# A minibinder for a Leuconostoc tetratricopeptide repeat domain

Let's begin with a proline. It lies in a helix at the middle of our binding site, with a tyrosine and an alanine nearby and charged side chains around them. It belongs to our target, a tetratricopeptide repeat domain from Leuconostoc.

Here is the target: MMTTQDNILLKSAIKMRHEKEFKASNRILKKLDAKYPLNANIQYQYAWSFDILGQEREAVPHYYAAIDNNGLESVDLENAYLGLGSTLRSIGSYDESLDILSKGTELFPTNNALKVFKGMTLYNLKRFKESSTILLQCLIETSEDTDIKSYAKALGLYSQDLDQTF

And here is the starting minibinder, 64 residues long: MARELAEKFTLDELIKLLAIAKRNAEYYSEELAETGSEEAKQKYEAAYALVTELYKAIREVEER

Computed backbone of the complex, before any changes:
């Protein structure tokens, strides 16, 4: 259980991130991580602080800890899946990235950012047909362009098998 | 690796190992920053991979 003082420190670290004091925020989170290594909220914030600093490899274990130790609210859990998937992709861990993003899209099926990152990871794995399918479906579902929308039905059909000819 | 660690160590032992692994990862991160060598980079990457595996092992122990 976190003390009242340590909860105040956590809020301070979050405030410092909002104020762009990224290294100071990370230093507070390092102290909290040492004291509460299994606290999901601390792990999530600590992972995020490493991502902002461009220290993706350092972020990975803390993102896993945030997801695996339970206790994140739905919005933060959704963001943790996206953050971990994106971070794993950026360091070349494509199979792990795909695993995380697949779990994320299953849990949060309306999050199109998760689908876009999954599509990019599929591309890195050379699974180009699957990548094109998911990205095209995202385009169809999110586009406000009237020309694209006028072809939504045809594009939906083609996205199911891009190799098919008629 | 995480399954092997979860089979071999208790939760309390894994938490202790995790603390040690984090200190070692920080040491190699500093060594990489100072030297830039391929050897330091390999140690740095391995150290953070170990931290990840220890967190996964803790999850496996807690799920039993």
């Amino acid at each position: 259980m976190m003390t009242t003082q340590d909860n105040i420190l956590l809020k301070s670290a979050i405030k410092m991130r909002h104020e762009k004091e990224f290294k100071a925020s990370n230093r507070i989170l390092k102290k909290l991580d040492a004291k509460y290594p299994l606290n999901a909220n601390i792990q999530y914030q600590y992972a995020w602080s490493f991502d902002i600093l461009g220290q993706e490899r350092e972020a990975v274990p803390h993102y896993y800890a945030a997801i695996d130790n339970n206790g994140l609210e739905s919005v933060d859990l959704e963001n943790a899946y996206l953050g971990l998937g994106s971070t794993l992709r950026s360091i070349g861990s494509y199979d792990e990235s795909l695993d995380i993003l697949s779990k994320g899209t299953e849990l949060f099926p309306t999050n199109n950012a998760l689908k876009v990152f999954k599509g990019m990871t599929l591309y890195n794995l050379k699974r180009f047909k699957e990548s094109s399918t998911i990205l095209l479906q995202c385009l169809i579902e999110t586009s406000e362009d009237t020309d694209i929308k006028s072809y939504a039905k045809a594009l939906g059909l083609y996205s199911q098998d891009l190799d098919q000819t008629f | 690796m995480a399954r092997e660690l979860a089979e071999k160590f208790t939760l309390d032992e894994l938490i202790k190992l995790l603390a040690i692994a984090k200190r070692n990862a920080e040491y190699y991160s500093e060594e990489l920053a100072e030297t830039g060598s391929e050897e330091a980079k390999q140690k740095y990457e391995a150290a953070y991979a170990l931290v990840t595996e220890l967190y996964k092992a803790i999850r496996e122990v807690e799920e039993r």

Every structure and outcome here is computed, and none is measured. Each trial alters the current lead, the best design so far, and only improvements carry forward.

## The central helix and its neighbors

Trial 1 combines p.Ser29Asn and p.Tyr55Arg. Binder Ser29, on helix 2, grazes target Glu58. Binder Tyr55, on helix 3, lies against our proline, Pro61, and target Ala65, and hydrogen-bonds to the target's Asp33, Gln43 and Pro37 backbone. The pair is predicted to be detrimental to binding. No reliable pose emerges, and we cannot apportion the blame.

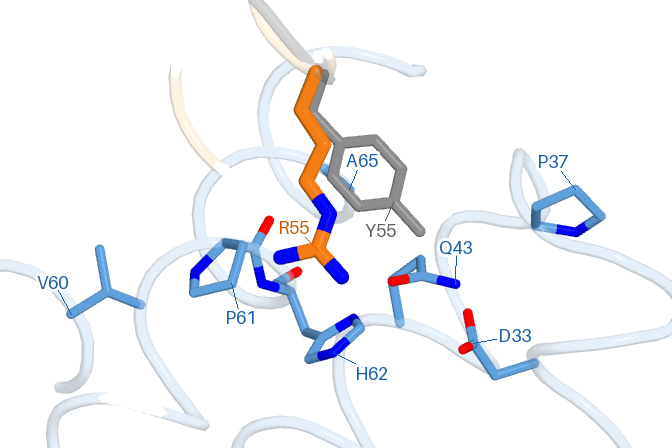
Here p.Tyr55Arg is overlaid on the earlier pose, with the old side chain gray, the new one orange, and target residues including Asp33, Gln43 and Pro61 blue. Throughout, dashed lines are the polar contacts of just the one model drawn; the text goes by what most predictions agree on, which may be fewer bonds.

Trial 2 pairs p.Glu45Gln with p.Thr52Leu on helix 3. Binder Glu45 forms a salt bridge with target Arg57, while Thr52 rests on target Pro61 and Tyr64. Our predicted annotation is affinity-reducing. The binder's placement becomes uncertain, and either substitution could be responsible.

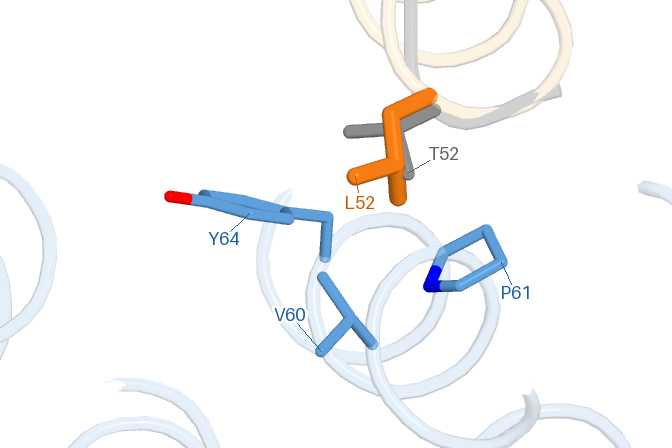
We see p.Thr52Leu laid onto the earlier pose, beside target Val60, Pro61 and Tyr64.

## Around the target's Asp68 and Asn69

Trial 3 is p.Glu62Lys, near the end of helix 3, where the glutamate only brushes target Leu38 and Asn69. The modelled complex seems far more tightly bound, and we keep the substitution. The lysine hydrogen-bonds to Asn69, and its positive charge probably also suits a region that includes target Asp68.

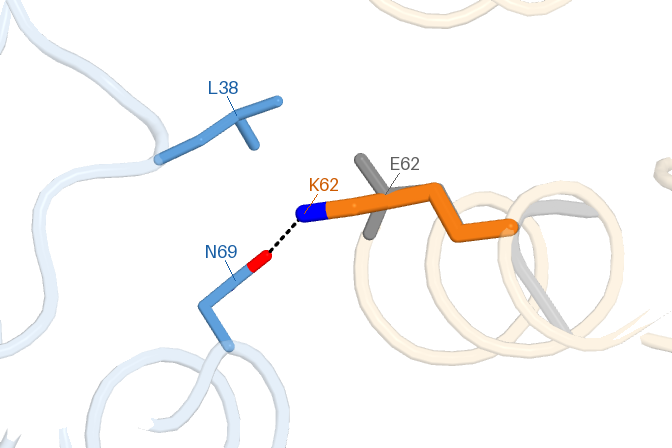
This is p.Glu62Lys with target Leu38 and Asn69.

Trial 4, p.Arg59Lys, replaces a helix 3 arginine that lies against target Asp68 in a salt bridge. Predicted binding surpasses that of the current lead, so the lysine stays. It makes the same contacts, while binder Lys56 loses its salt bridge to target Glu96. These contacts do not explain the gain.

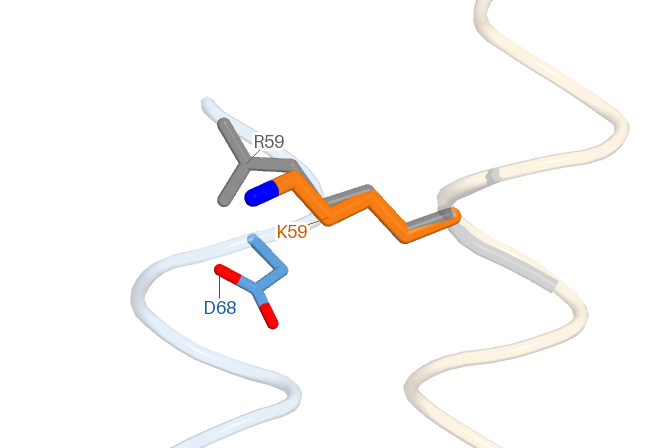
Here p.Arg59Lys appears beside target Asp68.

## The target's Asp33, Glu58 and Pro61

Trial 5 makes p.Lys22Tyr on helix 2, where the lysine forms a salt bridge with target Asp33. This is predicted to be highly detrimental to binding. There is no dependable pose to inspect, but losing the charge pair is a plausible cause.

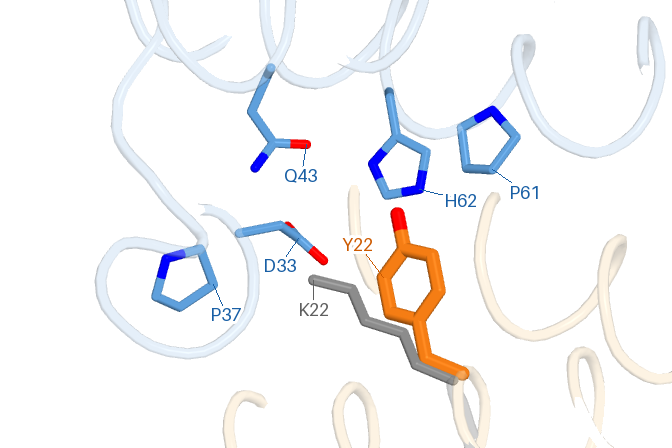
We see p.Lys22Tyr overlaid on the earlier pose, near target Asp33, Pro37 and Gln43.

Trial 6 combines p.Glu45Tyr and p.Tyr55Arg. The binder's glutamate pairs with target Arg57; its Tyr55 has the contacts we met earlier and now touches target Leu38 too. The predicted annotation is strongly affinity-reducing. Again the pose is unresolved. The arginine shared with trial 1 is a suspect, though neither trial isolates it.

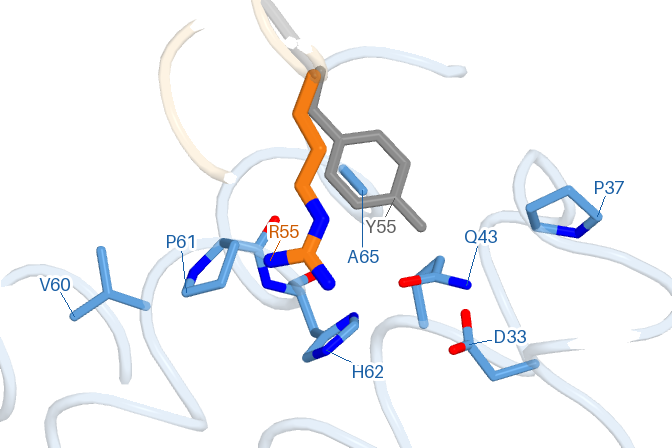
Here p.Tyr55Arg is laid onto the earlier pose, among target Asp33, Gln43, Pro61 and Ala65.

Trial 7 is p.Thr52Ser, at the threonine resting on target Pro61 and Tyr64. The modelled complex seems much more loosely bound. Serine keeps Pro61 but loses Tyr64, although binder Lys56 regains its bridge to target Glu96. Threonine's extra methyl group probably supplies useful packing.

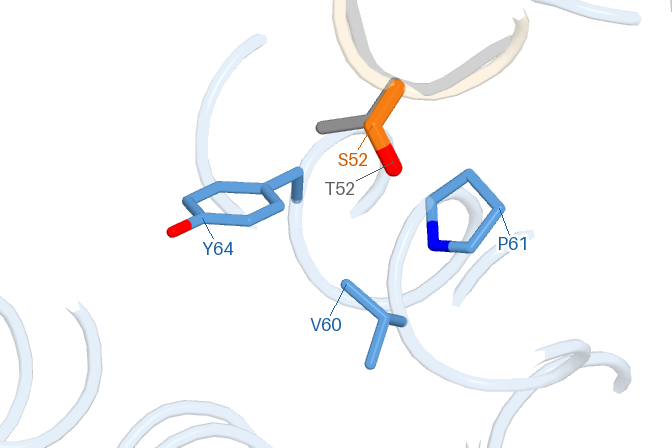
This is p.Thr52Ser with target Val60, Pro61 and Tyr64.

Trial 8, p.Ser29Leu, replaces the serine that grazes target Glu58. Predicted binding trails far behind that of the current lead. Leucine does press against Glu58, but a bulky hydrocarbon may shield that carboxylate from water without offering a hydrogen bond in return.

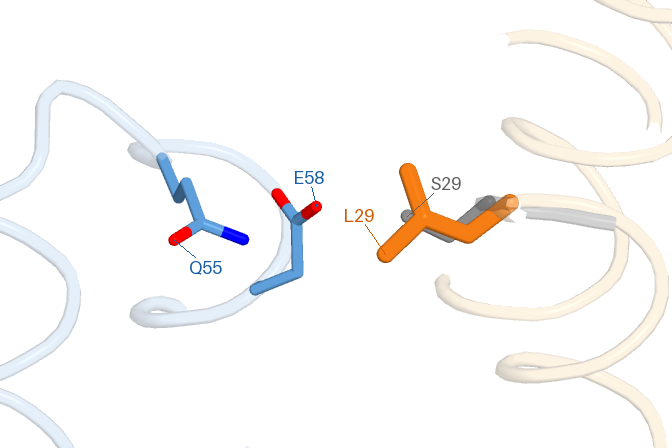
We see p.Ser29Leu beside target Gln55 and Glu58.

## The flanks at target Arg57 and Asp68

Trial 9 joins p.Arg23Asp with p.Glu45Tyr. Binder Arg23, on helix 2, has no lasting target contact, while Glu45 lies against target Arg57 in a salt bridge. The pair is predicted to be beneficial for binding, and both carry forward. Binder Asp23 also lacks a steady contact, Tyr45 lies against Arg57, and the bridge from binder Lys56 to target Glu96 returns. An aromatic ring can suit arginine's flat, charged end, but we cannot credit either substitution alone.

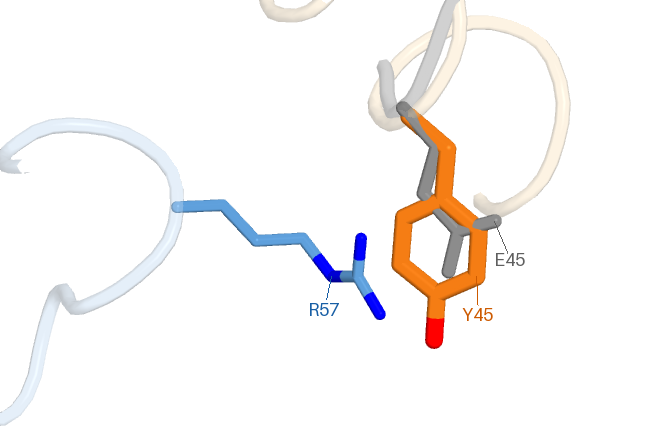
Here p.Glu45Tyr appears with target Arg57.

Trial 10 makes p.Lys59Tyr, at the lysine paired with target Asp68. The predicted annotation is roughly affinity-neutral, so we retain lysine. The tyrosine touches target Ala65, Asp68 and Asn69, and hydrogen-bonds to the target's Asn69 and Leu38 backbone. Those gains may be offset by losses: the salt bridge to Asp68, binder Lys56's bridge to target Glu96, and binder Lys62's hydrogen bond to Asn69.

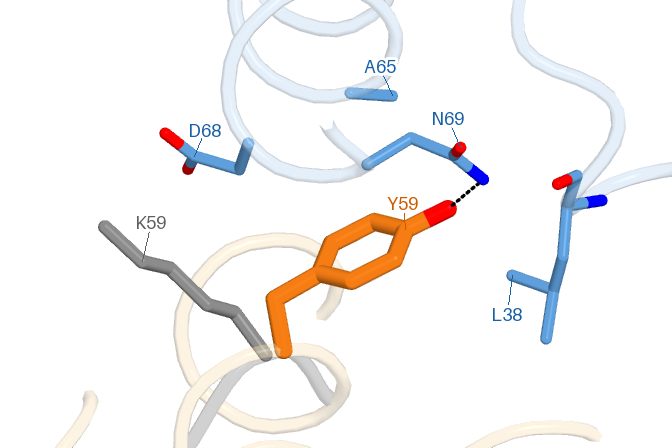
This is p.Lys59Tyr among target Leu38, Ala65, Asp68 and Asn69.

## The binder's helix 3 tyrosines

Trial 11 is p.Tyr55Met. This tyrosine hydrogen-bonds to target Asp33, Gln43 and the Pro37 backbone, and nestles against target Leu38, Pro61 and Ala65. The modelled complex seems far more loosely bound. Methionine keeps only Pro61 and Ala65, suggesting that this site wants both a ring and a hydroxyl, a combination arginine also lacks.

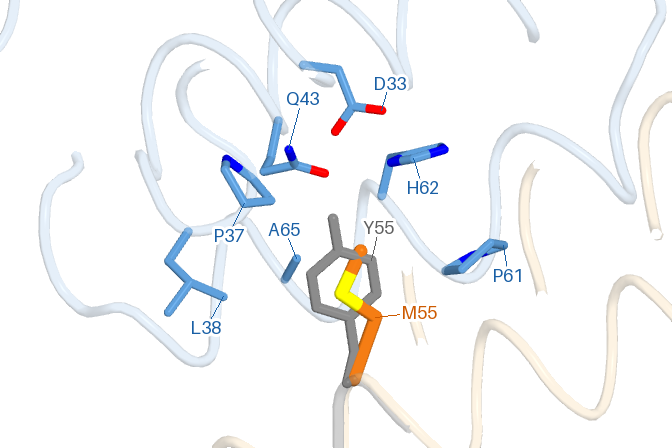
We see p.Tyr55Met with target Asp33, Pro37, Leu38, Gln43, Pro61 and Ala65.

Trial 12, p.Tyr48Lys, replaces a ring lying across target Arg57 and Glu58. Predicted binding falls well short of the current lead's. No trustworthy pose results, so we can only infer that a flexible, charged chain is a poor stand-in for that broad surface.

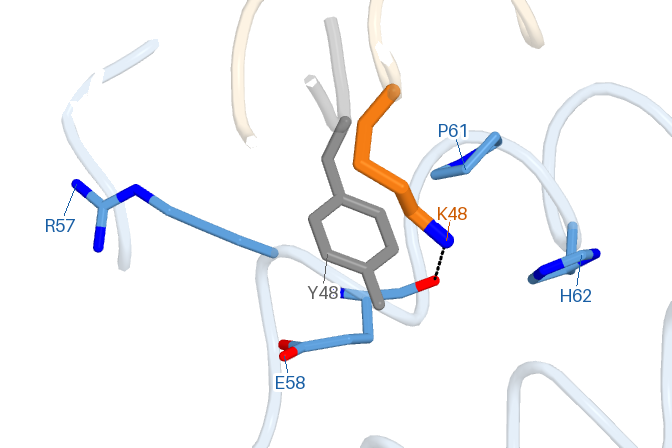
Here p.Tyr48Lys is overlaid on the earlier pose, near target Arg57, Glu58 and Pro61.

Trial 13 makes p.Tyr44Arg. This tyrosine also rests on target Arg57 and Glu58, and hydrogen-bonds to the latter. The substitution is expected to be very detrimental to binding. Arginine forms a salt bridge with Glu58 but gives up the packing; binder Ser29 loses the hydrogen bond it now makes to Glu58, and binder Tyr48 loses touch with Arg57. The new charge pair apparently cannot repay those losses.

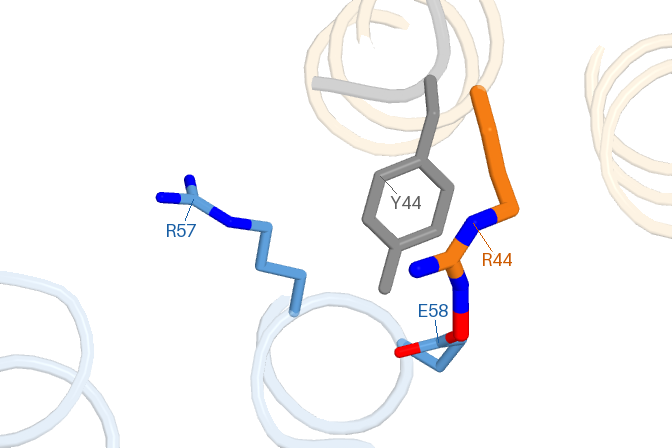
This is p.Tyr44Arg beside target Arg57 and Glu58.

Trial 14, p.Tyr48Arg, returns to the neighboring ring on target Arg57 and Glu58. Our predicted annotation is sharply affinity-reducing. As with lysine, the binder cannot be placed reliably. Both variants remove a ring and bring positive charge near Arg57, and either effect could matter.

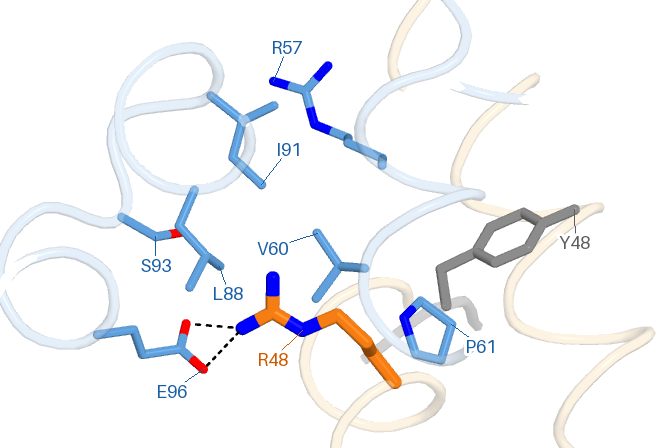
We see p.Tyr48Arg laid onto the earlier pose, with target Arg57, Val60, Pro61 and Glu96.

## The surface from target Arg57 to Tyr64

Trial 15 tests p.Thr52Ser in the current lead, where threonine still touches target Pro61 and Tyr64. The modelled complex again seems much more loosely bound. Serine reaches only Pro61, which supports our reading of the methyl group.

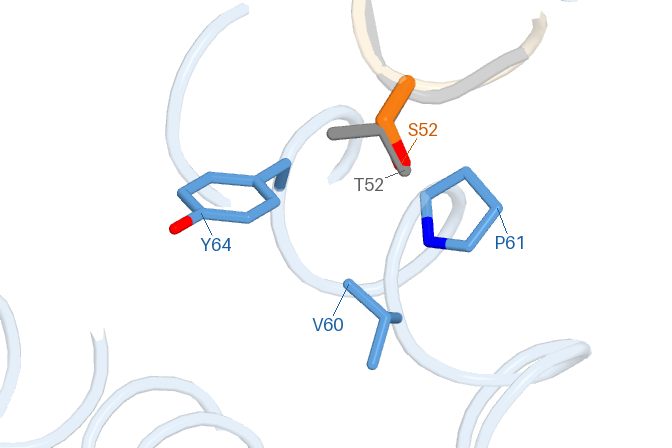
Here p.Thr52Ser appears with target Val60, Pro61 and Tyr64.

Trial 16 is p.Tyr45Leu, at the ring lying against target Arg57. Predicted binding trails that of the current lead. Leucine still touches Arg57, so a flat aromatic face probably suits that arginine better than a branched aliphatic chain does.

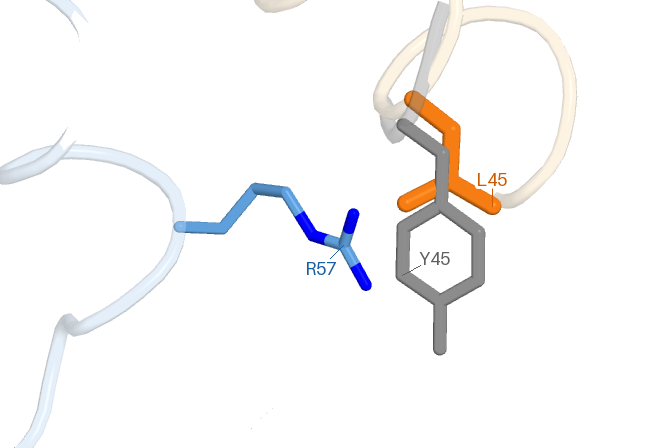
This is p.Tyr45Leu next to target Arg57.

Trial 17 makes p.Thr52Ile, again at the threonine on target Pro61 and Tyr64. It is predicted to be severely detrimental to binding. Isoleucine touches target Val60 and Pro61 but misses Tyr64. Binder Tyr48, Tyr55 and Lys56 also lose their packing against target Arg57, Pro61 and Tyr64, respectively. The larger side chain may be wedging the helices apart.

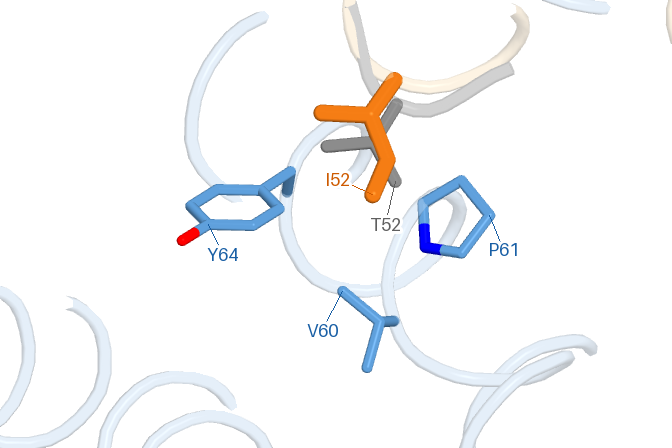
We see p.Thr52Ile with target Val60, Pro61 and Tyr64.

## The interface as a whole

Our best design comes from trial 9. It carries p.Arg23Asp, p.Glu45Tyr, p.Arg59Lys and p.Glu62Lys, and is predicted to bind far better than the start, with a confidently modelled interface.

Here is its sequence: MARELAEKFTLDELIKLLAIAKDNAEYYSEELAETGSEEAKQKYYAAYALVTELYKAIKEVKER

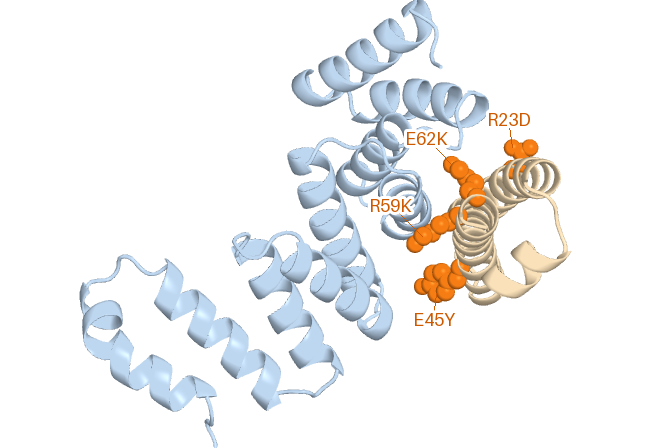
The whole complex shows the target in pale blue and the binder in pale orange, with side chains that differ from the start as orange spheres.

So what does this target want? At the center, the predictions favor binder Tyr55, combining packing with hydrogen bonds, and Thr52, apparently just the size for target Pro61 and Tyr64. Around target Arg57 and Glu58, they favor tyrosines at binder positions 44, 45 and 48, with a small, polar serine at 29.

Toward the edges, they favor binder Lys22 facing target Asp33 and binder Lys62 facing target Asn69. At binder position 59, opposite target Asp68, lysine fares better than arginine, and tyrosine about as well as lysine.

The predictions argue against trading the binder's Tyr44 or Tyr48 for positive charges, giving up its Tyr55 or Lys22, shrinking or enlarging its Thr52, and putting hydrophobic bulk at its position 29.